# A minibinder for a LytTR-type domain

Our target was the HTH LytTR-type domain-containing protein from Jiulongibacter sediminis.

Target sequence: MRNSNTLKNPEFRKRPFEMIHVGSRTELLPSEIVLISADISYSYIHLNDGRKLLVSTNIQKLQERLLGIKEMVRVHRSHMINVKYLKTFDEKRAALKNNLSCPISRRKKINLENALNN

Starting binder: MSEIEKRMMEAVKAFMDASLAIGLEGLLNWAYANEEKTRYTAELYAEGKDGPPEELTLTASNLEEFERLVREEAEKRLAKQ

Backbone model:
């Protein structure tokens, strides 16, 4: 077994207030999230500090848990962004913090425009 | 995502799939490599609803070794069925 003892802190989970569940016992603050992208039944969550997490909760359920968080916007059937980290966008793509980008669907662009005009 | 990151995450996904197959869930798994690409790390996490979580950190010196180690853990999970 080549399992080395932790070169990184295994206490990776956080305990802030207003957390959302992203797995069975794992919670994140919405403010930590830059981008959520779908991968079939899993989701990738890109965090503000550059970490990328793979979680077993699909993007539809993550969106449901993020209802009421004005900054979190579904911009594509496979992508949800935190507009706090939006740098720029055009008709087809959004550019985000940490050199991230994602597509914007025509049908969901209004969601982004509405969030930005608050 | 870079091709390296994609391959690392596909291996982690195999571990997550294996965990789900035996009734574990609550997966928050993480994979990363250092800038020099001399160290590849997976932080693997799986838990059952009522059991203690299983936490494991795997470190490899190259991408092929990383994929092998993580997929071997996935195979161990499936062998528990």
């Amino acid at each position: 077994m080549r399992n080395s003892n932790t070169l990184k802190n295994p206490e990776f989970r956080k305990r802030p207030f207003e957390m959302i569940h992203v797995g069975s016992r794992t919670e994140l603050l919405p403010s930590e999230i830059v981008l959520i992208s779908a991968d079939i039944s899993y989701s990738y969550i890109h965090l503000n500090d550059g970490r990328k997490l793979l979680v077993s909760t699909n993007i539809q359920k993550l969106q449901e848990r993020l209802l009421g968080i004005k900054e979190m916007v579904r911009v594509h059937r496979s992508h949800m962004i935190n507009v706090k980290y939006l740098k720029t966008f055009d008709e087809k793509r959004a550019a985000l913090k940490n050199n991230l980008s994602c597509p914007i669907s025509r049908r969901k662009k209004i969601n982004l425009e509405n969030a930005l005009n608050n | 995502m870079s091709e390296i990151e994609k391959r690392m995450m596909e291996a982690v996904k195999a571990f997550m799939d294996a965990s789900l197959a035996i009734g574990l869930e609550g997966l928050l798994n993480w994979a990363y490599a250092n800038e020099e690409k001399t160290r590849y790390t997976a932080e693997l996490y799986a838990e059952g609803k009522d059991g203690p979580p299983e936490e494991l950190t795997l470190t490899a010196s190259n991408l092929e070794e990383f994929e092998r180690l993580v997929r071997e853990e996935a195979e161990k999970r499936l062998a528990k069925q």

Every structure and every effect on binding here came from computation, not experiment.

## The helices and the periphery

We began with E5->K, a predicted step back from the parent, our best design so far. E5, on the binder's first helix, had no steady target contact, and the variant could not be docked with confidence. A positive charge may have been unwelcome near the target's K52.

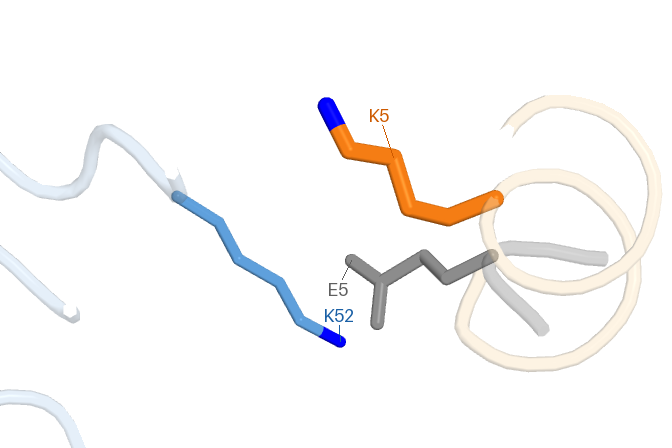
E5->K near the target's K52, with the old side chain gray, the new one orange and target residues blue. The close-ups each come from a single predicted structure, whose polar contacts are dashed; the discussion ignores those that don't recur across predictions.

The call on M16->Y was weaker predicted binding. On the same helix, M16 had nestled against the target's Y42, L54, V55 and S56. Tyrosine gave no reliable pose, perhaps because a rigid ring fitted poorly where a flexible chain had lain.

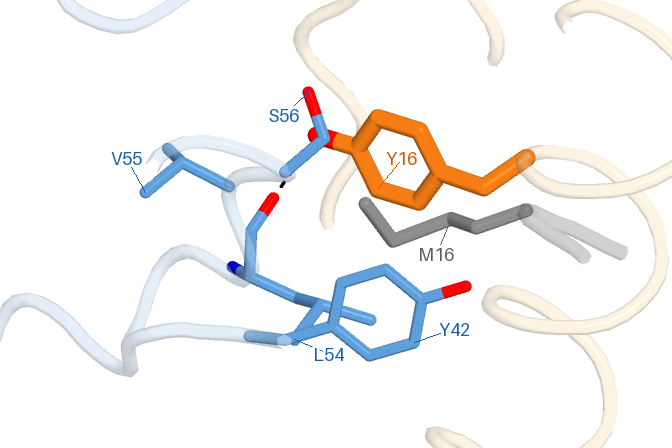
M16->Y with the target's Y42, L54, V55 and S56.

T59->L likely loosened binding. The threonine, on the binder's third strand, had no lasting hold on the target, and the variant's placement was uncertain, so contacts offered no explanation.

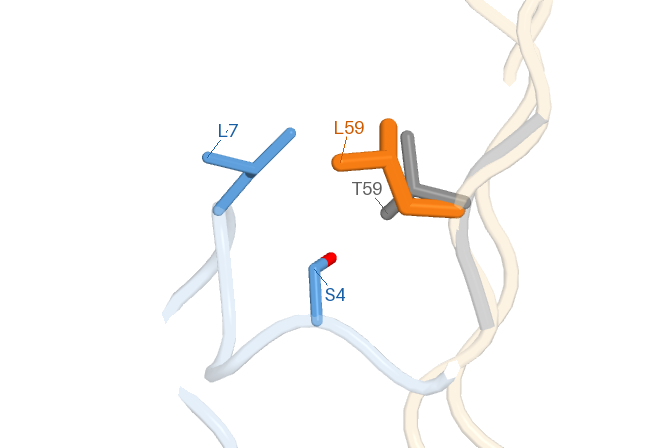
T59->L laid onto the parent's pose, with the target's S4 and L7.

With E65->L, predicted engagement was roughly preserved. This glutamate on the second helix had made no steady contact, and leucine produced no convincing pose. We kept the parent.

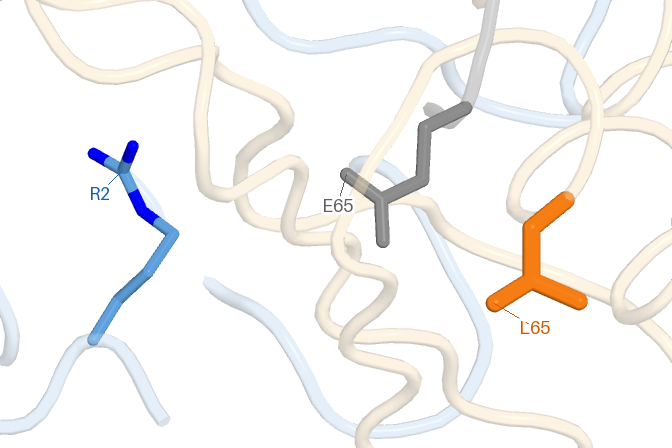
E65->L with the target's R2.

Now, when it came to E5->D, modelled binding stayed about where it was, again without a trustworthy pose. Aspartate shortened the side chain but kept its negative charge. Alongside the lysine result, that hinted that charge mattered more than length.

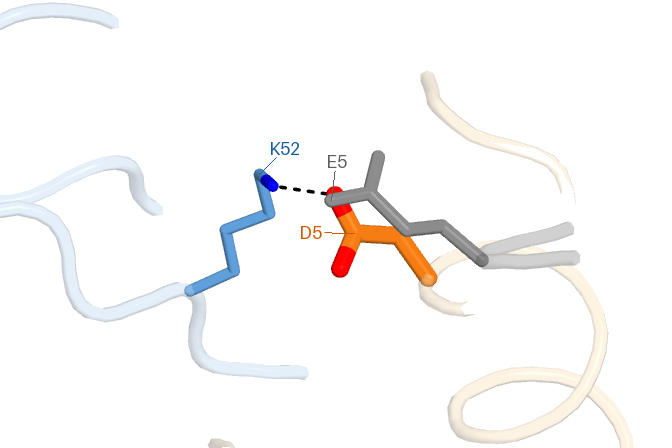
E5->D with the target's K52.

For M16->W, expected binding was lower. Methionine's fit against the target's Y42 and L54 through S56 gave way to an unsettled complex. As with tyrosine, the ring was plausibly too bulky.

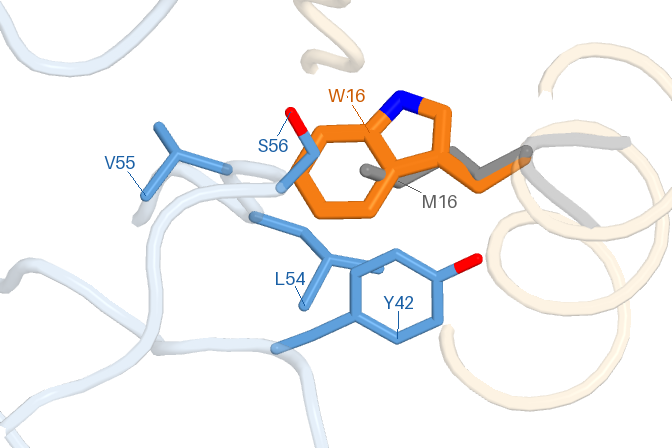
M16->W laid onto the parent's pose, with the target's Y42, L54, V55 and S56.

## The first strand and the loops

W30->D was a predicted regression. On the binder's first strand, tryptophan had covered the target's R51, K52 and L53, while aspartate gave no dependable pose. You might expect an acid to suit those basic neighbours, but a broad ring against their hydrocarbon portions seemed more useful.

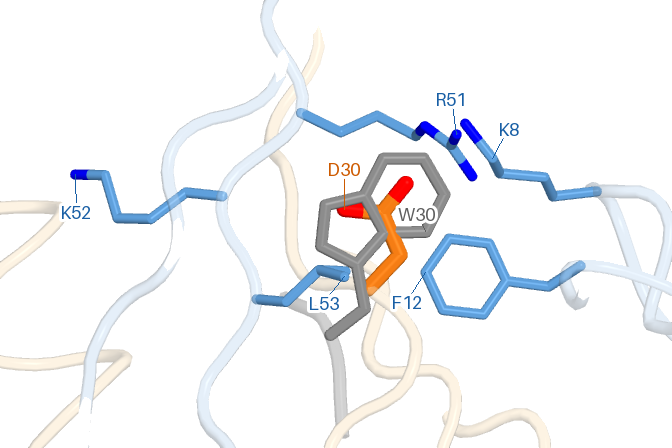
W30->D laid onto the parent's pose, with target residues including R51, K52 and L53.

The prediction for L28->N was essentially unchanged binding. Leucine, on the same strand, had rested on the target's T26 and L53. The polar replacement could not be placed reliably, so this tie told us little, and leucine stayed.

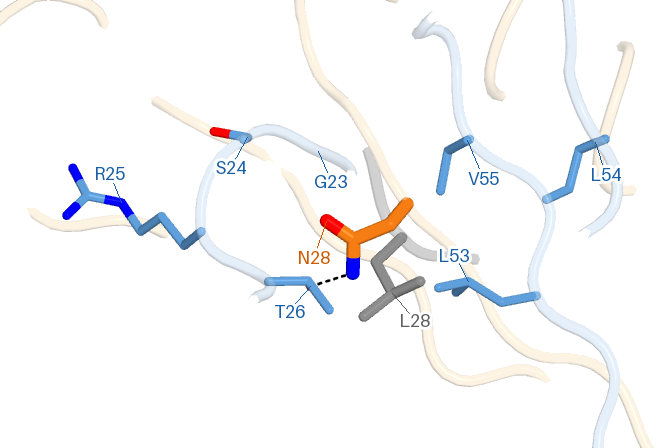
L28->N with target residues including T26, L53 and V55.

N29->A likely bound far more tightly, and it became the new parent. Both residues made the same backbone-to-backbone hydrogen bond with the target's L54. The pose shifted, the binder's M16 slipped off the target's S56, and its E47 lost its packing and salt bridge with the target's R25.

Those losses hardly explained a gain. One possibility was that replacing a polar amide with a methyl group let the binder's strand settle better against the target's.

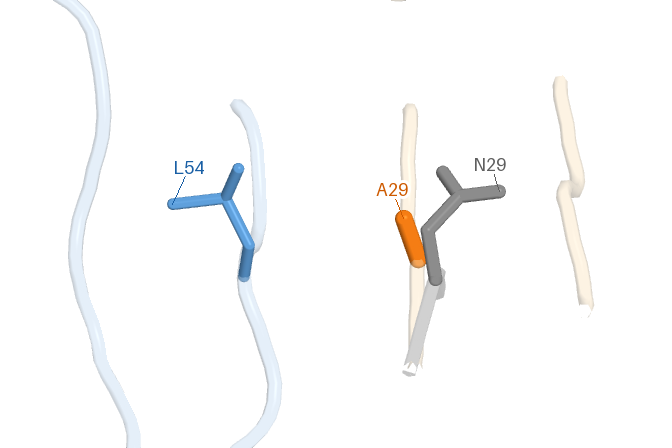
N29->A with the target's L54.

When the binder took on E47->V, its predicted engagement suffered. This loop glutamate had only grazed the target's S24 and R25, whereas valine packed against S24. The binder's M16 regained the target's S56, but its K13 left the target's L54. Perhaps an acid near R25 helped even without a steady salt bridge.

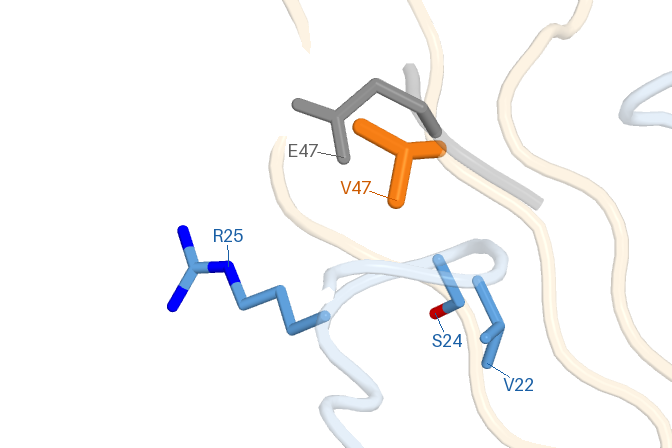
E47->V with the target's V22, S24 and R25.

As for E54->Q, on the binder's third strand, computed binding barely moved. Neither residue touched the target consistently. The pose shifted and the binder's K13 came off the target's L54, at no evident cost, and we kept the parent.

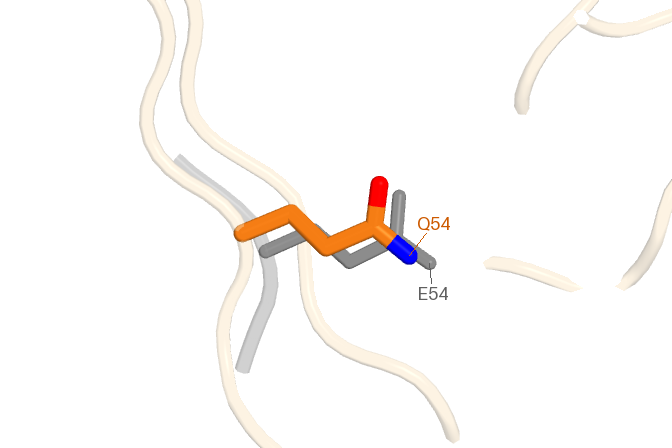
E54->Q, with no target residue close enough to show.

For L28->V, predicted binding held steady. Leucine by now lay against the target's T26 and V55. Valine kept both and added G23, while the binder's M1 reached the target's K52. The extra contacts brought no clear benefit, so leucine remained.

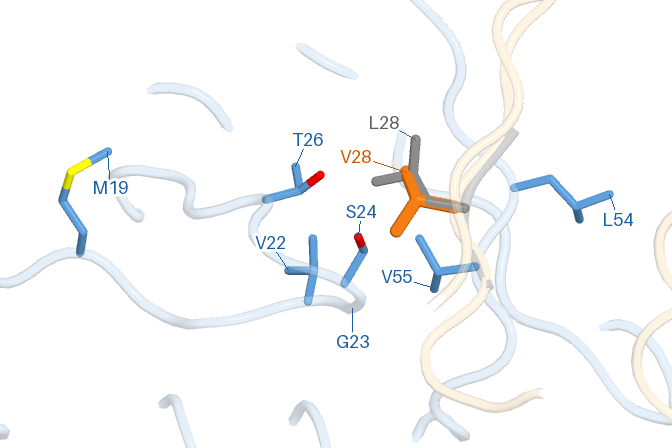
L28->V with target residues including G23, T26 and V55.

A29->F was a large predicted setback. Alanine had held the backbone hydrogen bond to the target's L54, but phenylalanine left no credible pose. The ring may have crowded the binder's own fold or the pairing of the strands.

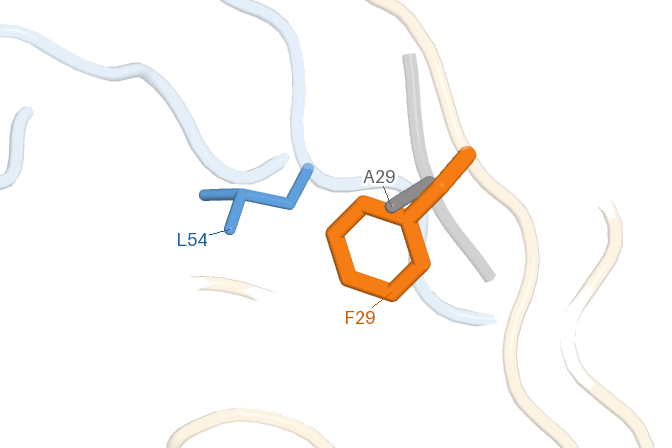
A29->F with the target's L54.

The call on L27->A was greatly weakened binding in the model. This loop leucine had both packed against the target's S56 and hydrogen-bonded to it through the backbone. Alanine kept the hydrogen bonds but lost the packing. The pose shifted, and the binder's M16 touched S56 again. Leucine's bulk apparently did a job that backbone bonds alone could not.

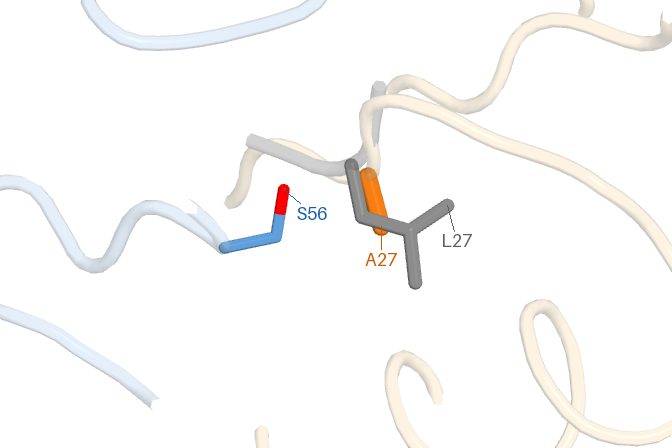
L27->A with the target's S56, the parent laid onto the new pose.

## The first helix against the target's strands

M9->Y likely tightened binding, and it joined A29 in the parent. Methionine had leaned only on the target's L54. Tyrosine kept that contact, added the target's Y44 and hydrogen-bonded to the backbone of its K52. Elsewhere, the binder's M1, K13 and L28 gained packing on the target's K52, Y42 and G23, respectively. A ring tipped with a hydroxyl seemed well matched to a site offering both nonpolar surface and an accessible backbone.

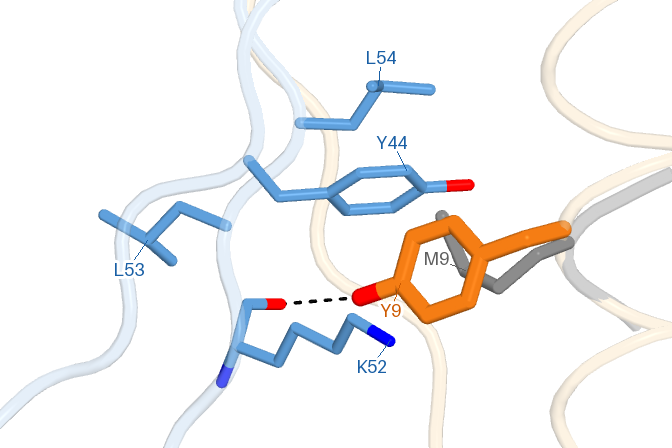
M9->Y with the target's Y44, K52, L53 and L54.

With Y9->L, engagement was predicted to be impaired. Leucine touched the target's Y44 and K52 but gave up L54 and the hydrogen bond. The binder's K13 traded packing on the target's Y42 for a hydrogen bond to Y44, and its M1 left the target's K52. Hydrophobicity alone appeared unable to replace tyrosine's reach and hydroxyl.

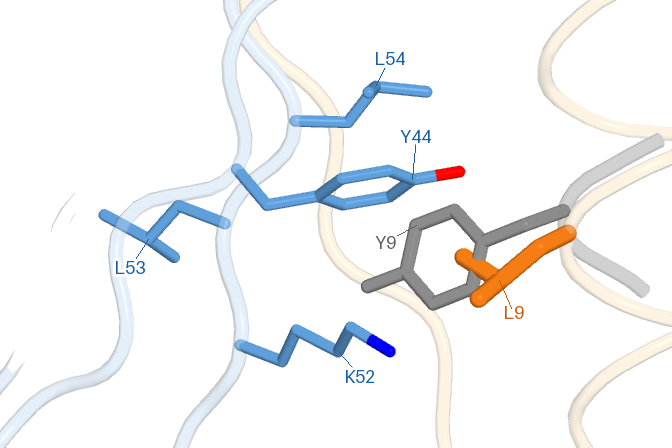
Y9->L with the target's Y44, K52, L53 and L54.

Now, when it came to L20->V, modelled binding stayed much the same. Either side chain sat against the target's Y42, although the binder's K13 lost its own contact with that ring. A smaller aliphatic group seemed sufficient but no better, so we kept leucine.

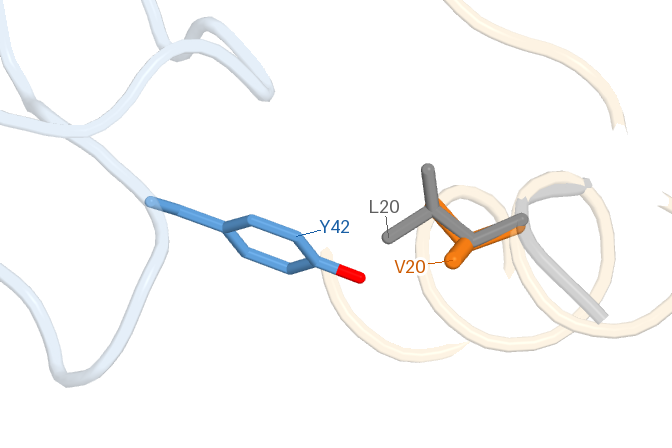
L20->V with the target's Y42, the parent laid onto the new pose.

For M16->V, expected binding fell. Methionine had spanned the target's Y42, L54, V55 and S56, while valine reached only Y42. The binder's D17 gained packing on Y42, and its L20 replaced its L27 against S56. With both aromatic changes also faring worse, this site seemed to want length without bulk.

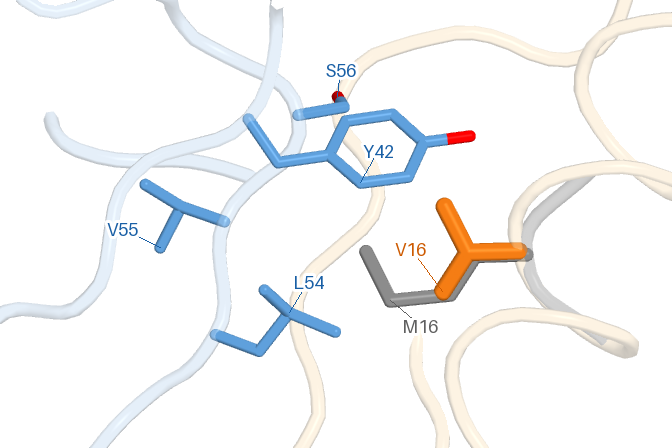
M16->V with the target's Y42, L54, V55 and S56.

## The strand pairing

A29->I was predicted to make little difference, and alanine stayed. The backbone hydrogen bond to the target's L54 persisted. The binder's L20 picked up the target's S56, and its L28 exchanged the target's G23 for L53. So alanine's advantage over asparagine was probably not just smallness. An aliphatic side chain seemed to suit this position better than the amide or the aromatic ring.

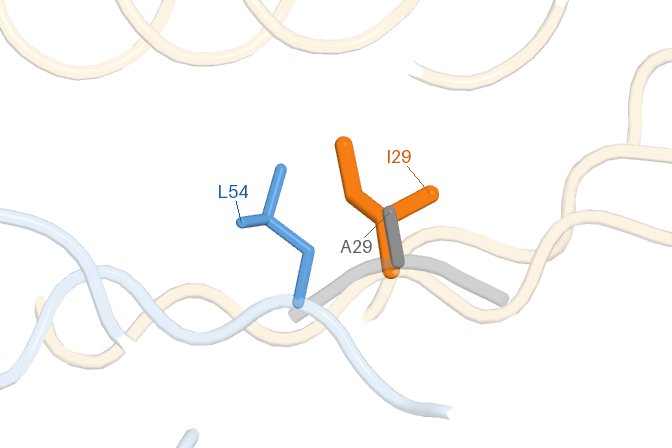
A29->I with the target's L54.

## The interface as a whole

The best design carried M9->Y + N29->A. It was predicted to bind far better than the starting binder, with a confidently modelled interface.

Final binder: MSEIEKRMYEAVKAFMDASLAIGLEGLLAWAYANEEKTRYTAELYAEGKDGPPEELTLTASNLEEFERLVREEAEKRLAKQ

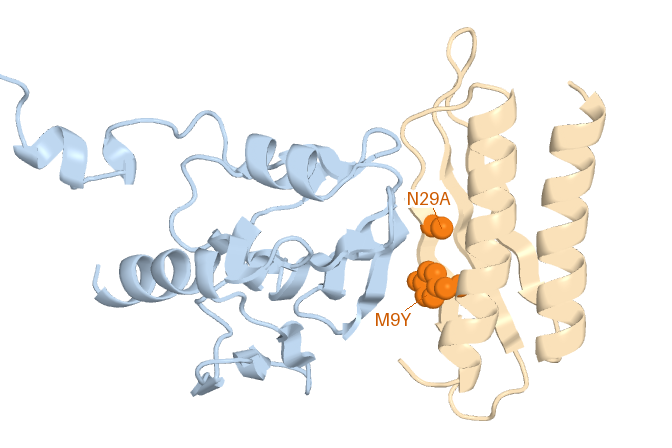
The final complex, with the target pale blue, the binder pale orange and the side chains that differ from the start as orange spheres.

So what did this target want? The predictions favored a binder strand paired with the backbone of the target's L54, with alanine or isoleucine at binder position 29. Around it, they favored L27 against the target's S56, leucine or valine at 28, and the broad ring of W30 over the target's R51 and L53.

On the binder's helix, they favored tyrosine at 9 to reach the target's Y44, L54 and K52 backbone, flexible methionine at 16, and leucine or valine at 20 against the target's Y42. Polar contacts completed the model: the binder's E5 and K13 formed salt bridges with the target's K52 and D39, while its D17 and E47 hydrogen-bonded to the target's Y42 and R25 backbone. The roles of K13 and D17 were never tested directly.

The predictions argued against aromatic rings at binder positions 16 and 29, asparagine at 29, and shorter side chains at 16 and 27. They also disfavored lysine at 5, aspartate at 30, valine at 47 and leucine at 9 or 59.